# Shaping a nanobody against a DUF1904 protein

Target, a DUF1904 domain-containing protein from Bacillota: MPQITVKGFTDQQMKNVTPALGQKLSAAIGCPEDWLIFELVPTTFYAGGQQTAGFPIIEVSWFDRTDEVREEVAAILRDTAFELGYTLVQVIFTTLQPDRFYEFEA

Starting binder, a nanobody (VHH): QVQLVESGGGLVQAGGSLRLSCAASGSTFSTLYIGWYRQAPGKQRDFLAVITTLGRTSYADSVKGRFTISRDNAKNTAYLQMNSLKVEDTAVYYCAAFRTRMMADEYWGQGTQVTVSS

The site takes in the target's N-terminus (M1 to Q3), the stretch from G30 to W35, the loop bearing F63 and R65, and the C-terminal region from L96 to A106. The binder meets it with all three CDR loops and part of its framework. Numbering runs sequentially along each chain and follows no antibody scheme.

All structures and outcomes here are computed predictions that no experiment has checked. Each variant is made from the working design, the best so far, and compared with it.

## CDR3 and the neighbouring CDR2 surface

Q: Should I expect A104L, in the binder's CDR3, to boost binding?

A: Yes, a boost is predicted. The alanine rests against target F63 alone, while leucine also reaches target P98. A larger nonpolar side chain suits these two rings, and the added packing seems to outweigh the loss of binder R99's hydrogen bonds to the backbone of target P98 and F101. A104L joins the working design.

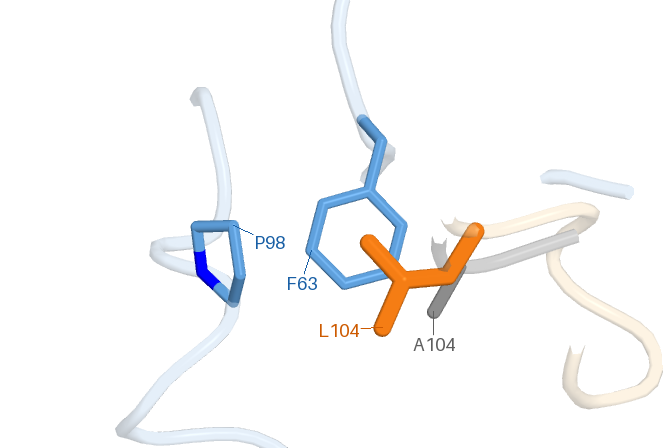
Binder mutation A104L is shown with target F63 and P98, with the old side chain gray, the new one orange and the target's residues blue. Throughout, dashed lines are the polar contacts of just the one model drawn; a bond that most other predictions lack is treated as absent in the text.

Q: How does T53E, in CDR2, look for binding?

A: Unremarkable, with predicted binding about the same. The threonine only grazes target E105. Glutamate puts a second negative charge near that residue, and binder Y33 loses its hydrogen bond to it. Both changes sound costly, so the contacts do not explain the even result. The working design keeps T53.

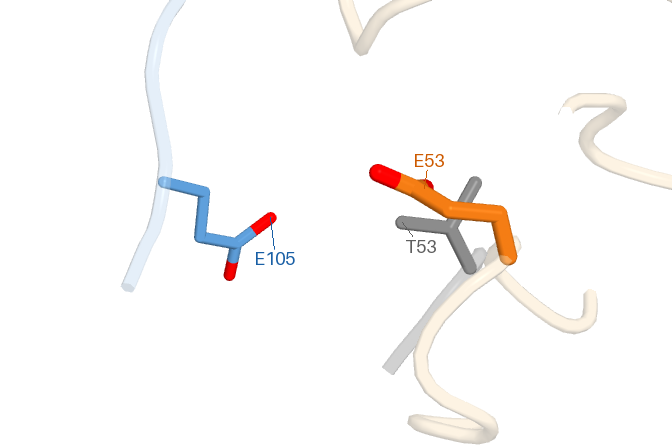
Binder mutation T53E is shown with target E105.

Q: Compare the V50F variant with the working design: which binds the target more tightly?

A: The working design does, by a wide predicted margin. Binder V50, in CDR2, sits against target P32 and W35. With phenylalanine there, no reliable bound arrangement emerges, so new contacts cannot be read. The likely cause is that a space suited to valine cannot hold an aromatic ring. V50 stays.

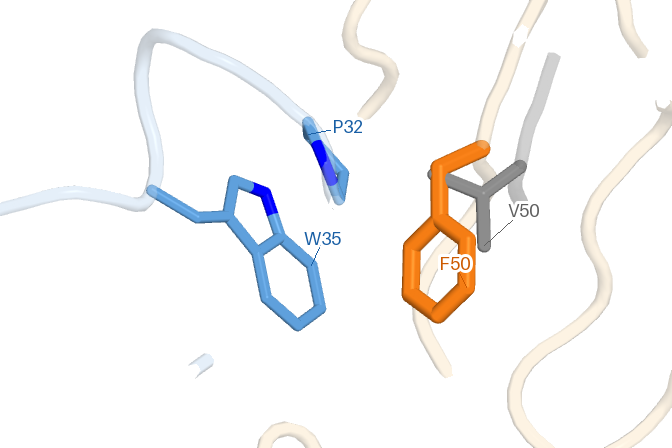
Binder mutation V50F is shown with target P32 and W35.

Q: Can I order R56M without worrying about losing binding?

A: No, predicted binding drops. This CDR2 arginine forms a salt bridge with target E105 and a hydrogen bond to the backbone of target A106. Methionine is long but uncharged, and it finds no lasting contact. Binder F98 also slips off target W35, and binder R101 off target M1. The acidic end of the target chain appears to favor a positive partner, and R56 is retained.

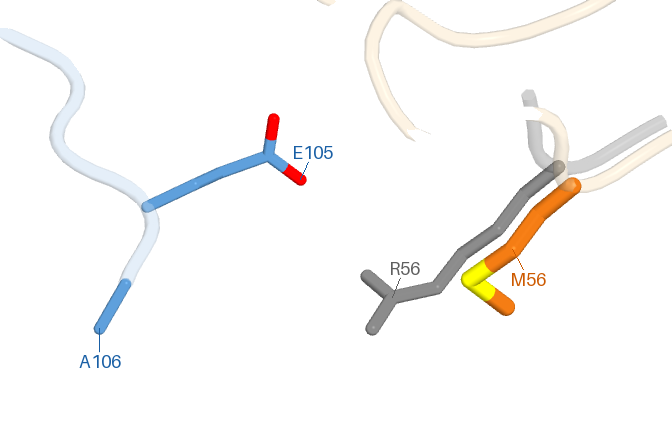
Binder mutation R56M is shown with target E105 and A106.

Q: Does the E106P variant, altered in CDR3, gain or lose affinity for the target?

A: It loses a great deal of predicted affinity. In the working design, binder E106 only brushes target R65, and proline makes no consistent contact. So small a change in contacts hardly accounts for the loss. Proline restricts the backbone and lacks an amide hydrogen, so it may distort the loop. The mutation is dropped.

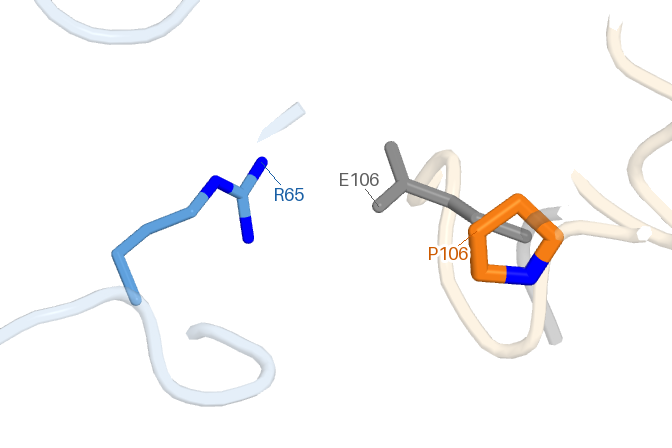
Binder mutation E106P is shown with target R65.

## CDR2 beside the target's C-terminus

Q: What verdict would you give T52H for binding the target?

A: Strongly unfavorable; modelled binding falls a long way. Binder T52 lightly touches target W35 and E105. Histidine lies against target E105 and hydrogen-bonds to it, but binder Y33 loses its bonds to target E103 and E105, and binder L54 loses its contact with target E105. The ring probably wins its own contact by crowding out its neighbours. T52 stays.

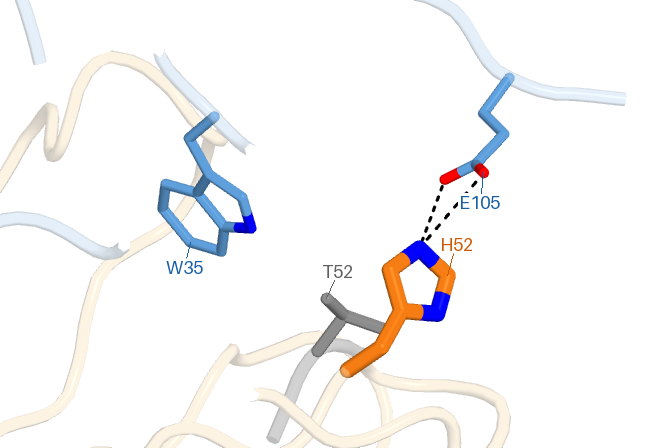
Binder mutation T52H is shown with target W35 and E105.

Q: Should I expect R56S to strengthen binding?

A: No, expect a decline. Serine keeps neither the arginine's salt bridge to target E105 nor its bond to the backbone of target A106. Binder M103 picks up target P32, while binder F98 loses target W35. A short polar residue and a long nonpolar one have now both fallen short, which suggests that arginine's charge and reach count together. R56 remains.

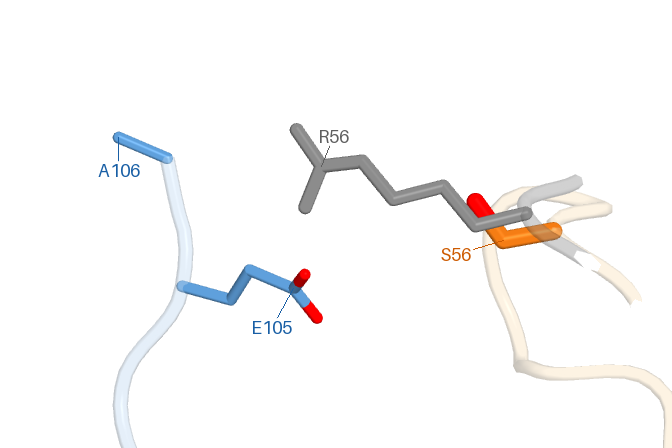
Binder mutation R56S is shown with target E105 and A106.

Q: How does T52F look for binding?

A: Very poor; predicted binding deteriorates sharply. Threonine makes only glancing contact with target W35 and E105, yet with phenylalanine the complex has no dependable pose. Together with the histidine result, this points to a lack of room, whether the ring is polar or not. A residue with few contacts need not have empty space around it. T52 is kept.

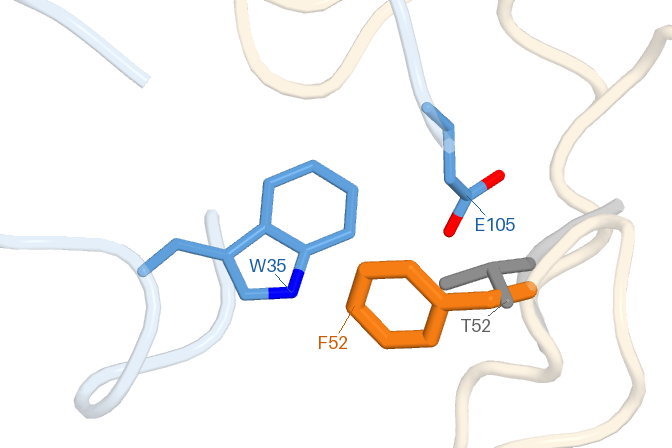
Binder mutation T52F is shown with target W35 and E105.

Q: Which binds more tightly, the L54D variant or the working design?

A: The working design is predicted to. Binder L54 leans on target E105 and A106, whereas aspartate holds no stable contact. The contacts of binder F98 with target W35 and binder R101 with target M1 also disappear. Losing leucine's nonpolar surface probably hurts, and a negative charge beside this acidic tail may add to the cost. L54 stays.

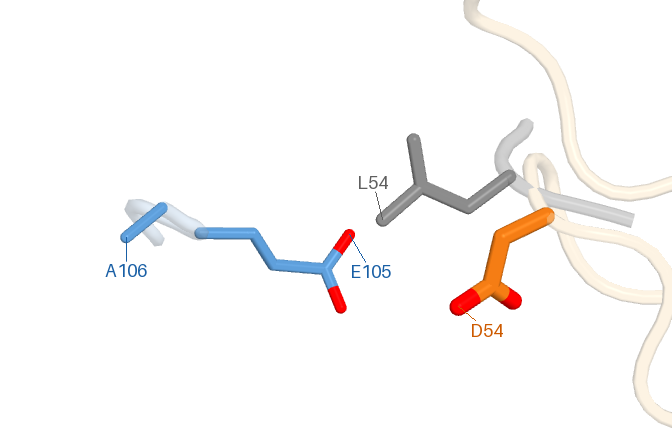
Binder mutation L54D is shown with target E105 and A106.

## CDR3 against target F63, P98 and F101

Q: Can I order T100G together with L104K without worrying about losing binding?

A: Yes, binding is predicted to improve. Binder T100 lies against target F101 and E103, while glycine only skims target W35 and E103. At binder position 104, lysine keeps leucine's contacts with target F63 and P98 and adds hydrogen bonds to the backbone of target P98 and F101. Its hydrocarbon stem can cover the rings while its amine reaches carbonyl oxygens.

Elsewhere, binder Y33 gives up its bond to target E103, and binder R101 loses its contact with target M1 and a salt bridge to target E105. The lysine's bonds or glycine's flexibility could explain the gain, but the pairing does not separate them. Both mutations enter the working design.

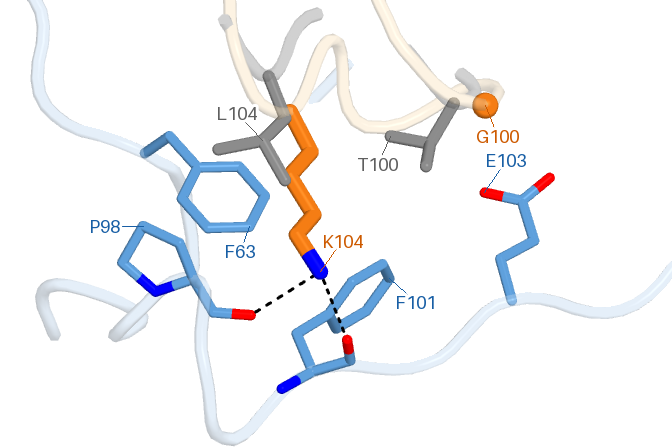
Binder mutations T100G and L104K are shown with target F63, P98, F101 and E103.

Q: Does the D105I variant gain or lose affinity?

A: Its computed affinity falls steeply. Binder D105 hardly meets target P98, and isoleucine has no persistent contact. The larger changes are next door: binder K104 loses both bonds to the target backbone, and binder E106 loses a salt bridge with target R65. Binder M103 gains contacts with target P32 and W35, hinting that the loop shifts. The aspartate may help hold CDR3 in shape, and it is retained.

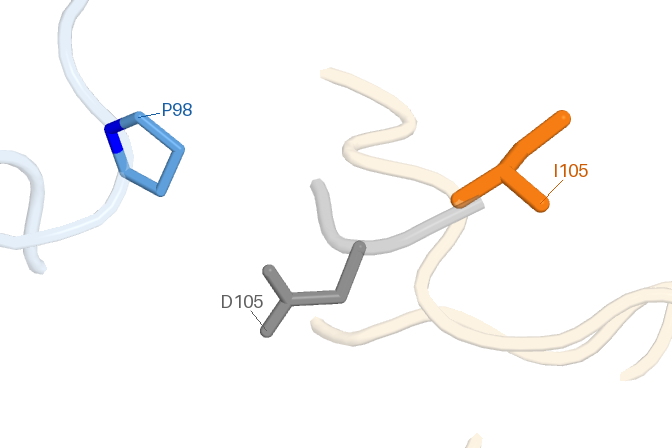
Binder mutation D105I is shown with target P98.

Q: What verdict would you give M102L combined with K104L?

A: Very unfavorable; predicted binding goes far down. Leucine at binder position 102 touches the same target residues as methionine: M1, P2, Q3, F63 and F101. Leucine at 104 still covers target F63 and P98 but cannot make lysine's backbone bonds. New contacts from binder Y33 to target E103, binder L54 to target A106 and binder R56 to target E105 do not compensate.

The missing bonds may matter, and branched leucine may fit less well than flexible methionine, but the blame cannot be divided. Neither mutation is kept.

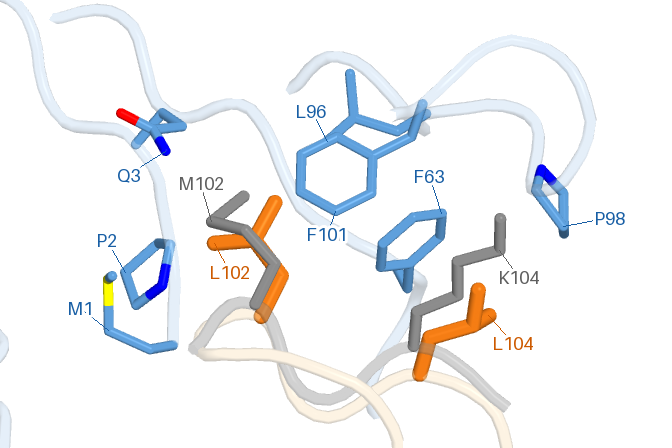
Binder mutations M102L and K104L are shown with target M1, P2, Q3, F63, L96, P98 and F101.

## The surfaces around target W35 and P98

Q: Should I expect S58W, in CDR2, to boost binding?

A: Yes, stronger binding is likely in the model. In the working design, the serine contacts only target P32. Tryptophan spreads across target P32, D34 and W35, and binder R101 regains its contact with target M1. Unlike binder positions 50 and 52, this spot appears to have room for a broad ring to cover the target's proline and tryptophan. S58W is carried forward.

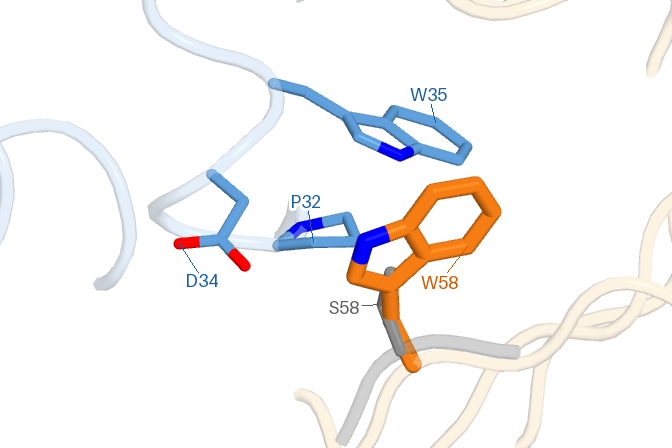
Binder mutation S58W is shown with target P32, D34 and W35.

Q: How does T53S with K104V look for binding?

A: Poor; modelled binding weakens. Serine, like threonine, just grazes target E105. Valine touches target F63, P98 and F101 but lacks lysine's bond to the backbone of target P98. Binder R99 now bonds to that backbone, and binder M102 adds target L96, yet these gains fall short. Since position 53 tolerated glutamate, the lysine's removal is the likelier cause, though it is not tested alone here. Both mutations are set aside.

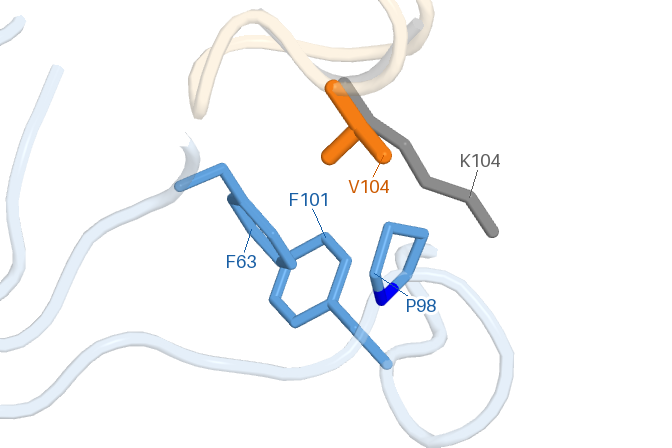
Binder mutation K104V is shown with target F63, P98 and F101.

Q: Compare the variant carrying Y33Q and L54Y with the working design: which binds more tightly?

A: The working design, and the predicted gap is large. In CDR1, glutamine keeps tyrosine's contact with target W35 but loses its hydrogen bond to target E105. In CDR2, the new tyrosine fails to keep leucine's hold on target E105. Binder R101 also leaves target M1. Removing two contacts with the same glutamate plausibly loosens this side of the interface, though each mutation's share is unknown. Y33 and L54 stay.

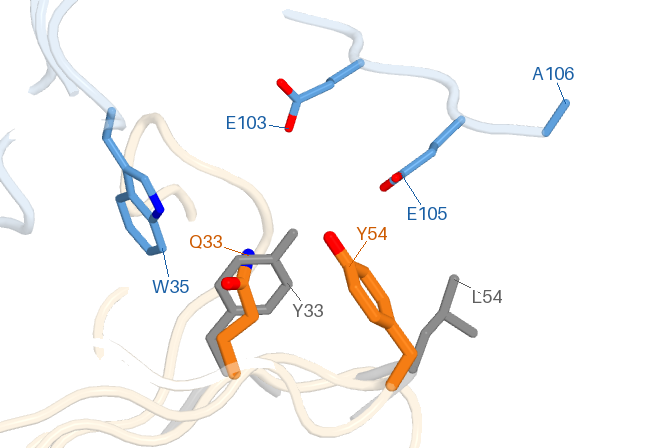
Binder mutations Y33Q and L54Y are shown with target W35, E103, E105 and A106.

Q: Can I order K104D without risking binding?

A: No, a large drop is predicted. Aspartate still touches target F63 and P98, but lysine's bond to the backbone of target P98 is gone, as is a framework hydrogen bond from binder Q44 to target E72. A carboxylate cannot donate a hydrogen bond to a carbonyl and is costly to bury against nonpolar rings. That would explain why both leucine and lysine suit this position better. K104 remains.

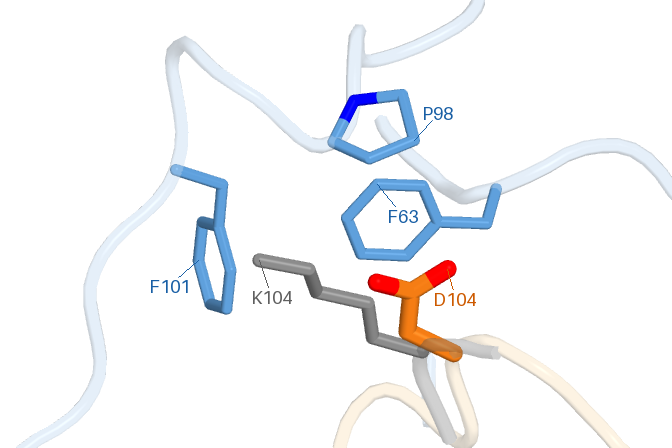
Binder mutation K104D is shown with target F63, P98 and F101.

Q: Does the variant with L54I and D105Y gain or lose affinity?

A: It loses predicted affinity. Isoleucine fails to keep binder L54's contact with target E105, suggesting that shape matters there as well as nonpolar character. Tyrosine settles against target P98, which binder D105 only brushes, but the new contact brings no net benefit. Either mutation could be responsible, and neither is adopted.

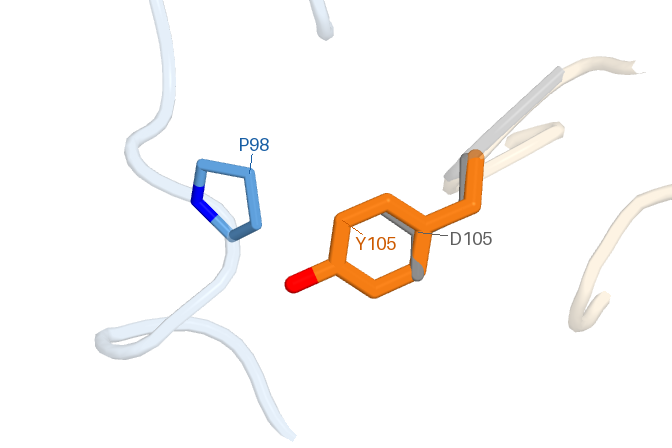
Binder mutation D105Y is shown with target P98.

## The whole interface

The best design overall carries S58W, T100G and A104K, the last reached by way of leucine. It is predicted to bind far better than the starting nanobody, and its interface is modelled with confidence.

Final binder: QVQLVESGGGLVQAGGSLRLSCAASGSTFSTLYIGWYRQAPGKQRDFLAVITTLGRTWYADSVKGRFTISRDNAKNTAYLQMNSLKVEDTAVYYCAAFRGRMMKDEYWGQGTQVTVSS

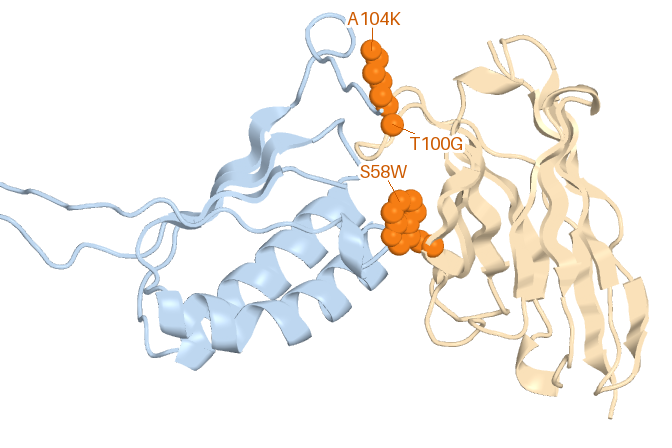
The final complex is shown with the target pale blue, the binder pale orange and the side chains that differ from the start as orange spheres.

## What this target wants from a binder

The predictions favor broad nonpolar cover over target G30 to W35, supplied by binder F47, V50, W58, Y33 and F98. Position 58 takes a large aromatic side chain, while 50 and 52 do better with their small residues than with rings. In the framework, binder Y37 bonds to the backbone of target G30 and binder Q44 to target E72.

In CDR3, the favored arrangement has binder R101 making backbone hydrogen bonds with target M1 and E103, and binder M102 lying among the target's first three residues, F63 and F101. Position 104 prefers a side chain that covers target F63 and P98, ideally with a donor for the nearby backbone, as lysine has. Glycine at 100 is supported only in company with that lysine.

Beside target E105, the predictions favor binder Y33 and L54, along with R56, although its salt bridge is not a steady feature of the final model. Position 53 appears tolerant. They weigh against aspartate at binder positions 54 and 104, methionine or serine at 56, isoleucine at 105 and proline at 106. Even lightly touching residues call for care, since they may position the neighbours that hold the target.